The binder covers a mostly helical surface on the IS30 family transposase from a Rickettsia endosymbiont of Gonocerus acuteangulatus. Leucine, valine, alanine and phenylalanine form a hydrophobic patch there, alongside polar and charged residues.

Target sequence: MATKKVEVGHFEADLTFHKGNQSMNIGALVDKKSQKIILVLNNSKRATTVTNGFLRKIKTLPNSVRKTITMDNGKEFVGHVAYRLFGFQTFFCDPYRPRQKALVEKMNSMIHRILPKNTDITTVTQRGLDNVAEILNNMPRKIFGYKTPNEIWAENL

The starting design is an 81-residue minibinder that meets this surface with two helices, two strands and a loop.

Starting sequence: MRYVPFLLDGTTYKLIPGDEANKRKFAKALARLLRKENGEEEITEQDTAEATELADLMFEEAAEMVADAQRKAIENGEDPN

Modelled complex:
Amino acid sequence: MATKKVEVGHFEADLTFHKGNQSMNIGALVDKKSQKIILVLNNSKRATTVTNGFLRKIKTLPNSVRKTITMDNGKEFVGHVAYRLFGFQTFFCDPYRPRQKALVEKMNSMIHRILPKNTDITTVTQRGLDNVAEILNNMPRKIFGYKTPNEIWAENL
Amino acid sequence: MRYVPFLLDGTTYKLIPGDEANKRKFAKALARLLRKENGEEEITEQDTAEATELADLMFEEAAEMVADAQRKAIENGEDPN
């Protein structure tokens, strides 16, 4: 519902798929304030695979930034109940309402500049995705006065 | 604090760290929820394995929550249980 762009800890979660593979996917967790991104390699789109992938990442976050996660209303996210144990309140987008996609479109575009959609996802590793995330998170952004997502994130902890 | 209460599909479970039978019961509840949400009529071996992994992660977090609450109670001179 409400977008919390004044503080860190309000995330949007999304999956993106590569050409020729409808099962393996990249999970993205994006902080709305800083645009800091966390990437997860999922070997399937089954809900527990996706849920466990995000859990492994969010359990390393400080408790002070575990506030909300907003997700698409897809079957891949039915495991969201587990995120509540980790301190998150969870929300779903309404599939029948217009929605702002600017952040999601920007992040997908940025990911795919480094890892084009025609990449054979079976060659991608979690370490490789962590490197992609680090590149994006250290990229100066005009909207932040050329500070990086990591800098905005750190300033708002 | 000796467990973490957790509401799952209308039932409140006690997540009791170190209690393997309790964890297996919770894992079965997770597997049933996943079958229900995926529209599948039968729980597959993969569903069971994934639900067990999820339960392991959740019980690991529950153990940390219980331990942290117990440490804070001791620091404050309170009953840790």

All structures and changes in binding described here are predicted, not measured. Each mutant is made from and compared with the reference, meaning the best design up to that point.

## Leu57 to lysine

Summary for lysine in place of Leu57, on helix 2: a predicted setback. The leucine rests against the target's Asn52 and Leu55, while the mutant cannot be placed on the target with confidence. A likely reason is that burying a charge where nonpolar atoms meet costs the lysine its surrounding water. Leu57 stays.

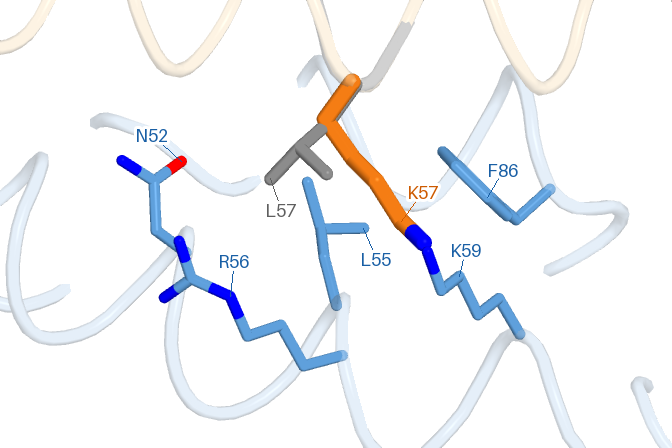
Lysine (orange) in place of Leu57 (gray), overlaid on the reference pose, with target residues including Asn52, Leu55 and Arg56 in blue. Here and below, any dashes link polar atoms that lie close in one sampled model; the description keeps to bonds found in a majority of the models.

## Val4 to tryptophan

Basically, tryptophan in place of Val4, on strand 1, pushes predicted binding downward. Valine only grazes the target's Leu85, and with tryptophan no reliable binding mode emerges. The large ring may not fit at this edge of the interface, and valine is kept.

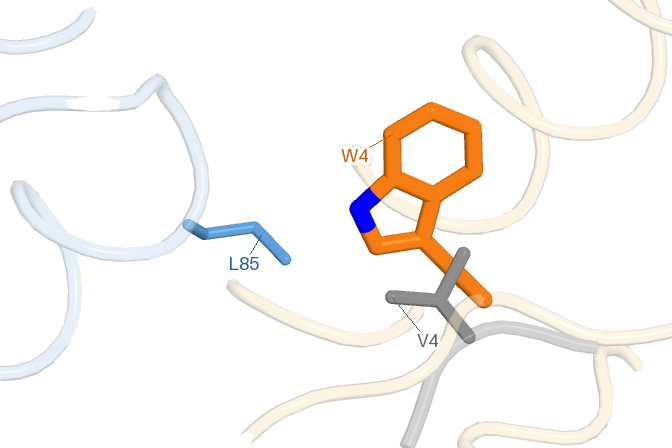
Tryptophan in place of Val4, with target Leu85.

## Asn38 to aspartate

With aspartate in place of Asn38, on helix 1, the binder is expected to bind the target worse. Asparagine makes glancing contact with the target's Lys75. Although an acid could in principle pair with that lysine, the mutant's position on the target is uncertain, and the contacts do not explain why. The reference is unchanged.

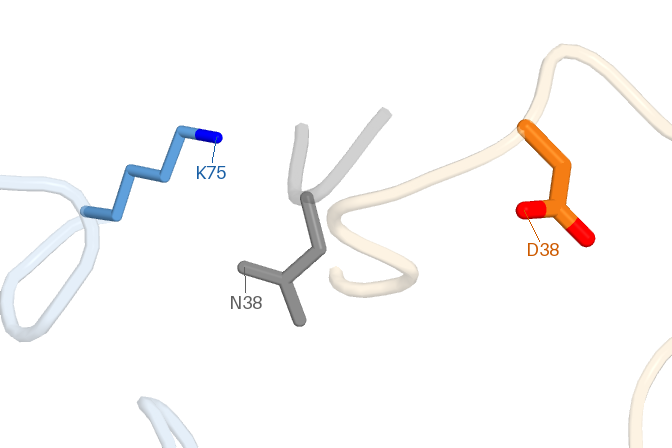
Aspartate in place of Asn38, overlaid on the reference pose, with target Lys75.

## Leu34 to lysine

Per the predictions, lysine in place of Leu34, on helix 1, appears to compromise binding. Leucine nestles against the target's Thr48 and Val78, whereas lysine yields no convincing complex. The methyl groups of those target residues probably make poor neighbors for a charged amine. Leu34 is retained.

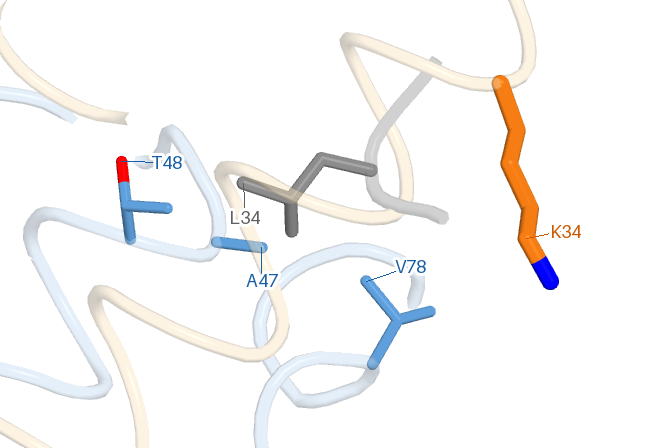
Lysine in place of Leu34, overlaid on the reference pose, with target Ala47, Thr48 and Val78.

## Glu61 to arginine

Arginine in place of Glu61, on helix 2, gives a far tighter predicted binder than the reference. Glutamate forms a salt bridge with the target's Arg66 and lies against its Leu85 and Phe86. Arginine keeps that packing and adds a hydrogen bond to the Leu85 backbone, though it brings a positive charge near Arg66. Its reach and ability to donate hydrogen bonds seem to outweigh the lost charge pair. This mutant becomes the reference.

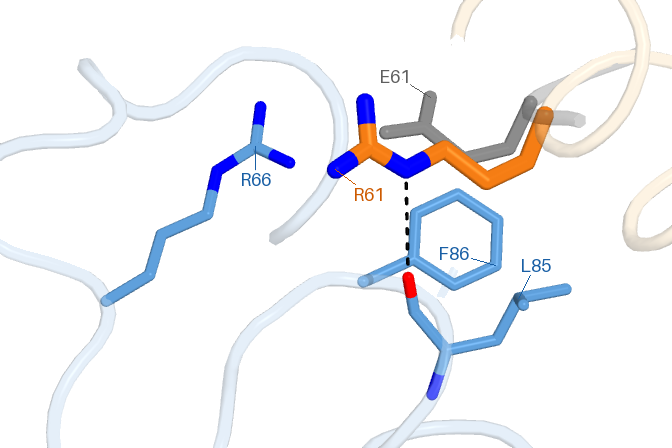
Arginine in place of Glu61, with target Arg66, Leu85 and Phe86.

## Asp47 to isoleucine

With isoleucine in place of Asp47, on helix 2, computed affinity goes up. Aspartate pairs with the target's Arg46 in the starting design but only brushes it in the current reference. Isoleucine has no lasting contact with the target, so direct interactions do not account for the gain. Ile47 is carried forward with Arg61.

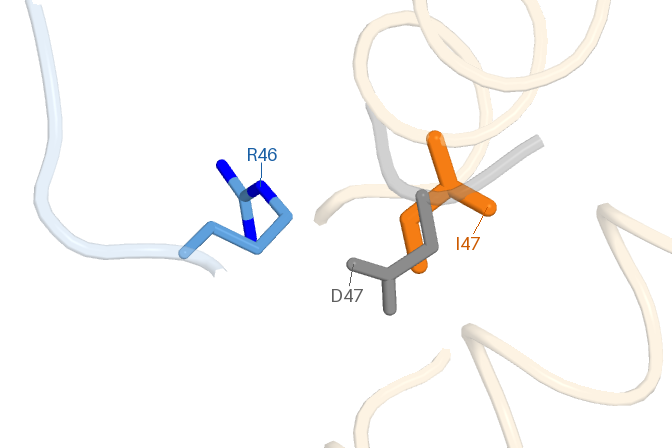
Isoleucine in place of Asp47, with target Arg46.

## Glu37 to tryptophan

Summary for tryptophan in place of Glu37, on helix 1: a setback in predicted binding. Glutamate just reaches the target's Val78, and tryptophan sits more fully against it. The added packing apparently fails to make up for introducing a rigid ring or removing a flexible acid. Glu37 stays.

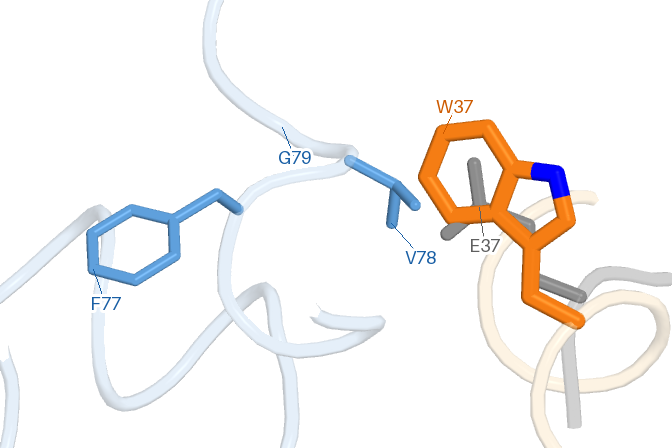
Tryptophan in place of Glu37, with target Phe77, Val78 and Gly79.

## Leu34 to tryptophan

Tryptophan in place of Leu34, on helix 1, pushes modelled binding sharply downward. In this reference, leucine lies against the target's Arg46 and Thr48; tryptophan instead spans Thr48, Val78 and Gly79. Since lysine also fares poorly, the site seems to need a side chain that is both nonpolar and moderate in size. The replacement is dropped.

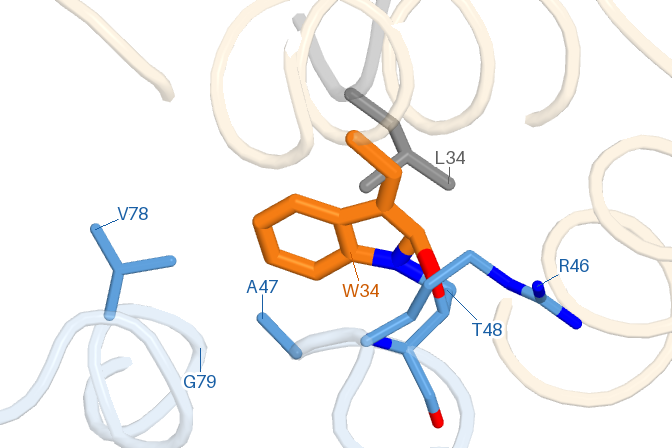
Tryptophan in place of Leu34, with target Arg46, Thr48, Val78 and Gly79.

## Ile43 to aspartate

With aspartate in place of Ile43, in the loop between the helices, the binder is expected to bind about the same. Isoleucine makes no consistent target contact, while aspartate forms a salt bridge with the target's Arg46. An exposed charge pair may add little because water competes for both partners. The reference keeps Ile43.

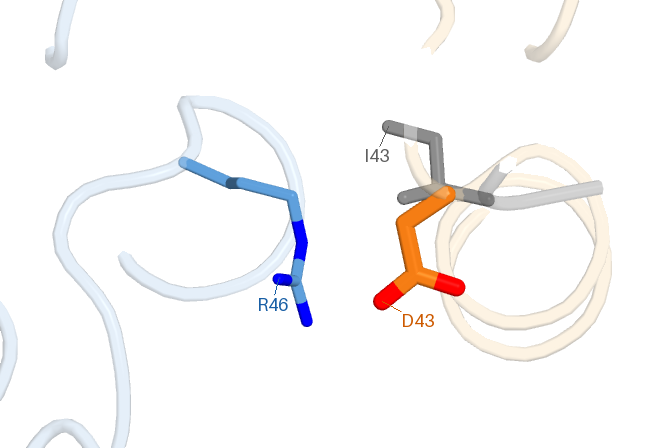
Aspartate in place of Ile43, with target Arg46.

## Leu33 to alanine

Per the predictions, alanine in place of Leu33, on helix 1, appears to boost binding. Leucine has no stable target contact in this reference, and alanine only skims the target's Val78.

The larger changes lie elsewhere. The binder's Glu37 gains packing against target Glu76 and a hydrogen bond to the backbone of target Phe77, and the binder's Glu40 pairs with target Arg46. Packing is lost between binder Glu50 and target Thr49, and between binder Met58 and target Ala82. The smaller side chain may let helix 1 settle more favorably. Ala33 joins the reference.

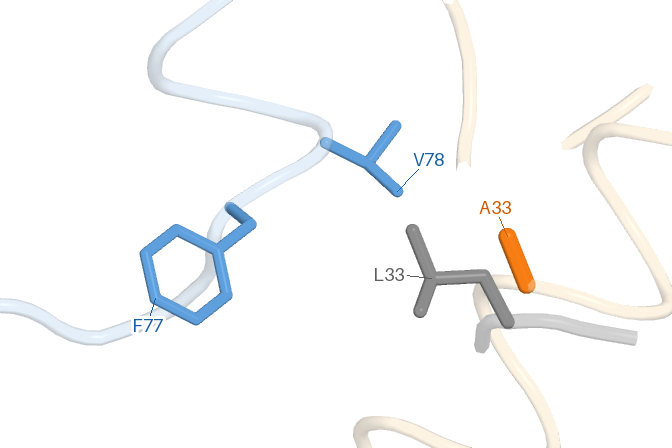
Alanine in place of Leu33, with target Phe77 and Val78.

## Glu37 to arginine

Arginine in place of Glu37, on helix 1, gives a far looser predicted binder than the reference. Glutamate lies against the target's Glu76, despite their like charges, and hydrogen-bonds to the backbone of its Phe77. Arginine leans on Phe77 without that bond.

The binder's Glu50 gains a hydrogen bond to target Thr48, but its Gln46 and Glu50 lose packing against target Arg46, as does its Glu60 against target Lys59. Together with the tryptophan mutant, this suggests that glutamate's size and polar fit matter more than matching a nearby charge. Glu37 remains.

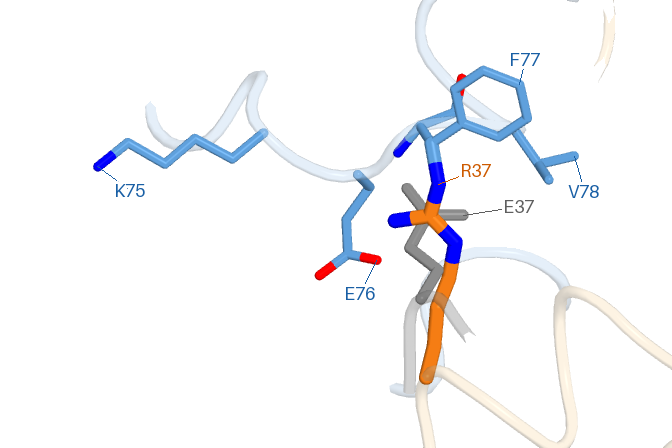
Arginine in place of Glu37, with target Lys75, Glu76, Phe77 and Val78.

## Met58 to leucine

With leucine in place of Met58, on helix 2, computed affinity holds roughly steady. The side chain's contact shifts from the target's Leu85 to its Ala82. The binder's Phe6 and Glu50 gain packing against target Ala82 and Thr49, respectively, while its Glu40 loses the salt bridge to target Arg46 and its Glu60 loses packing against target Lys59. These changes plausibly cancel, and Met58 is kept.

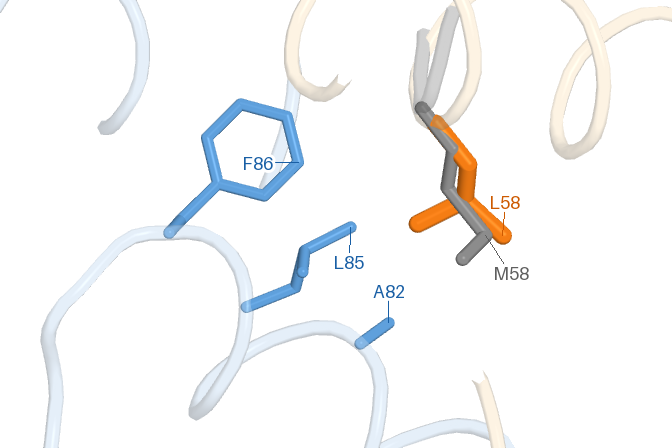
Leucine in place of Met58, with target Ala82, Leu85 and Phe86.

## Leu54 to serine

Summary for serine in place of Leu54, on helix 2: a large predicted setback. Leucine lightly contacts the target's Thr48, Asn52, Leu55, Val78 and Ala82, while serine offers only a hydrogen bond to Asn52. Leucine probably fills a central hollow that a small polar group leaves empty, so individually light contacts may matter greatly together. Leu54 stays.

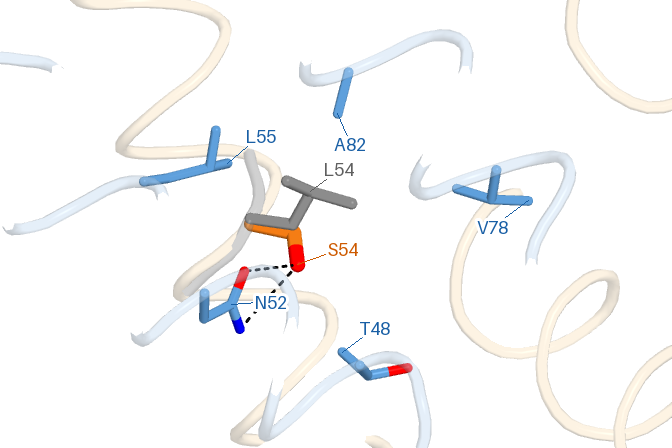
Serine in place of Leu54, with target Thr48, Asn52, Leu55, Val78 and Ala82.

## Glu50 to arginine

Basically, arginine in place of Glu50, on helix 2, pushes predicted binding steeply downward. Glutamate fits against the target's Arg46 and Thr48, with a salt bridge to Arg46, a hydrogen bond to Thr49 and a backbone hydrogen bond with Asn52. The mutant has no dependable bound arrangement. Reversing the charge likely breaks this network and repels Arg46. Glu50 is retained.

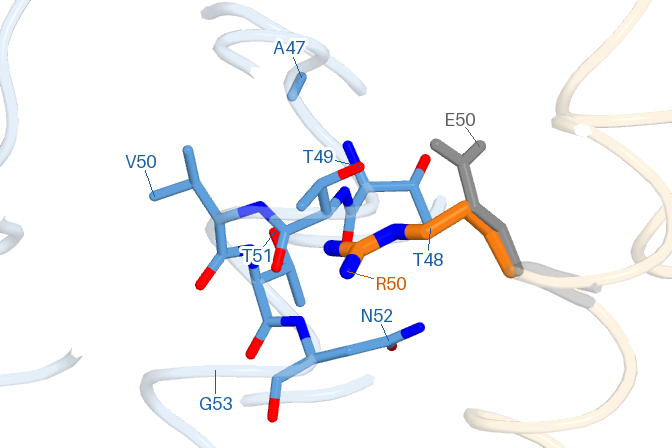
Arginine in place of Glu50, overlaid on the reference pose, with target Thr48, Thr49 and Asn52.

## Met65 to isoleucine

With isoleucine in place of Met65, on helix 2, the binder is expected to hold the target about as well. Both side chains rest on the target's Leu85, suggesting that either nonpolar shape serves. The binder's Glu37 gains packing against target Phe77, while its Phe6 and Glu60 lose packing against target Leu85 and Lys59, respectively. The reference is unchanged.

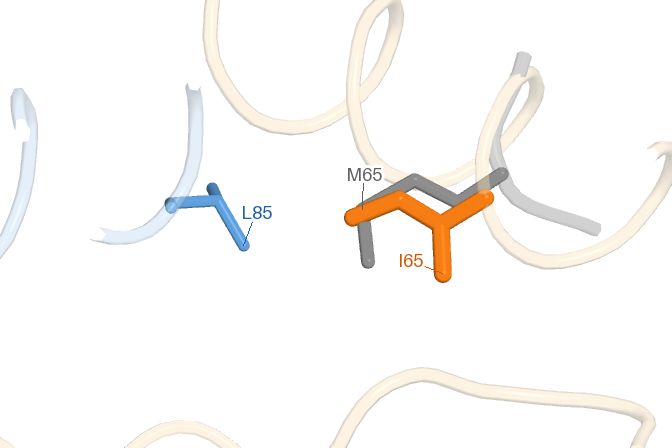
Isoleucine in place of Met65, with target Leu85.

## Arg61 to leucine

Per the predictions, leucine in place of Arg61, on helix 2, appears to compromise binding severely. Arginine covers the target's Leu85 and Phe86 and hydrogen-bonds to the Leu85 backbone; with leucine, the complex is poorly defined. Glutamate and arginine both combine packing with a polar interaction here, which suggests that hydrophobicity alone is insufficient. Arg61 stays.

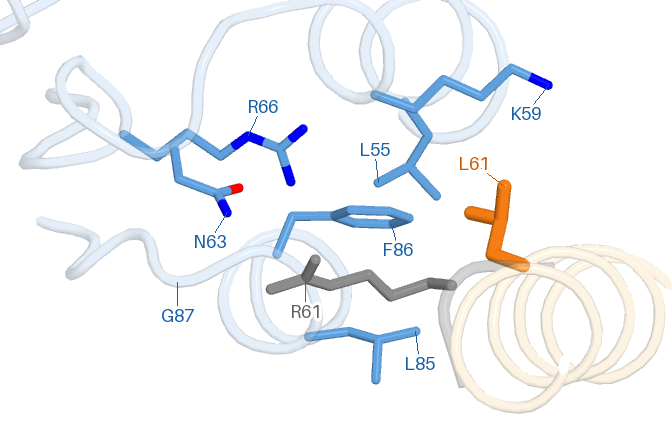
Leucine in place of Arg61, with target Asn63, Arg66, Leu85 and Phe86.

## Phe6 to valine

Valine in place of Phe6, on strand 1, gives a tighter predicted binder than the reference. Phenylalanine presses on the target's Val81 and Leu85, which valine only grazes. Elsewhere, the binder's Glu37 and Met58 gain packing against target Val78 and Ala82, respectively, and its Arg61 gains a hydrogen bond to target Asn63. Removing the ring may let both helices seat more closely. Val6 is adopted.

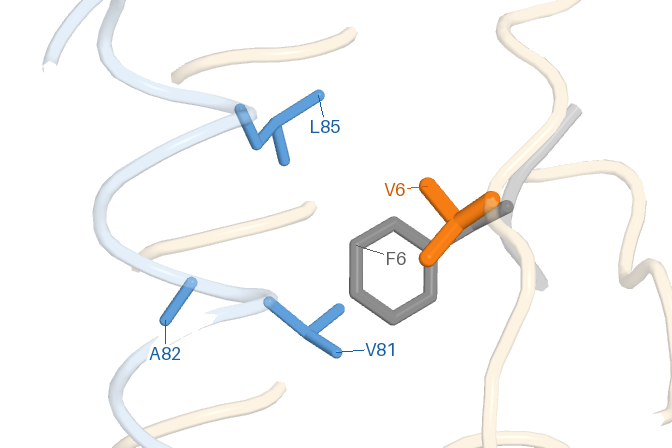
Valine in place of Phe6, with target Val81, Ala82 and Leu85.

## What this target wants

The best design carries valine in place of Phe6, alanine in place of Leu33, isoleucine in place of Asp47 and arginine in place of Glu61. It is predicted to bind far better than the starting design, with a confidently modelled interface.

Final sequence: MRYVPVLLDGTTYKLIPGDEANKRKFAKALARALRKENGEEEITEQITAEATELADLMFERAAEMVADAQRKAIENGEDPN

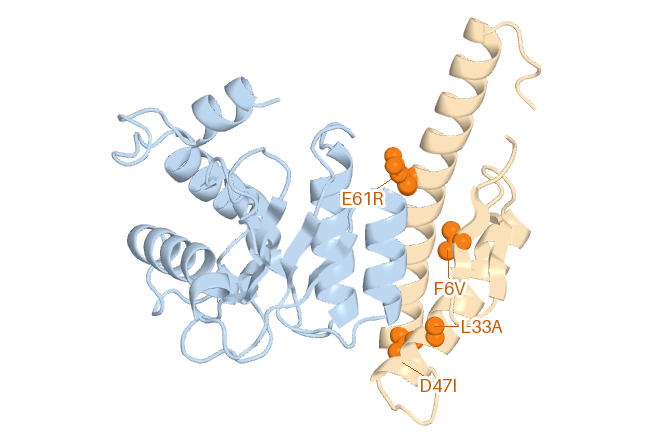
The final complex, with the target pale blue, the binder pale orange and side chains that differ from the start as orange spheres.

The predictions favor a hydrophobic center of medium-sized binder side chains: Leu34 against target Thr48 and Val78, Leu54 in the middle, and Leu57 against target Leu55. The binder's Met58 and Met65 cover the target's Ala82 and Leu85 region and tolerate leucine and isoleucine, respectively.

Around this center, they favor specific polar groups: Glu50 for target Arg46, Thr49 and Asn52, Glu37 for the target backbone at Phe77 and Val78, and Arg61 for target Asn63 and the Leu85 backbone. The binder's Glu40, Glu53 and Glu60 form modelled salt bridges with target Arg46, Arg56 and Lys59, though no mutant tests them directly. Smaller side chains are preferred at binder positions 6 and 33, and isoleucine over aspartate at 47.

On the binder, the predictions argue against lysine at 34 or 57, serine at 54, tryptophan at 4, 34 or 37, aspartate at 38, leucine at 61, and charge reversal at 37 or 50.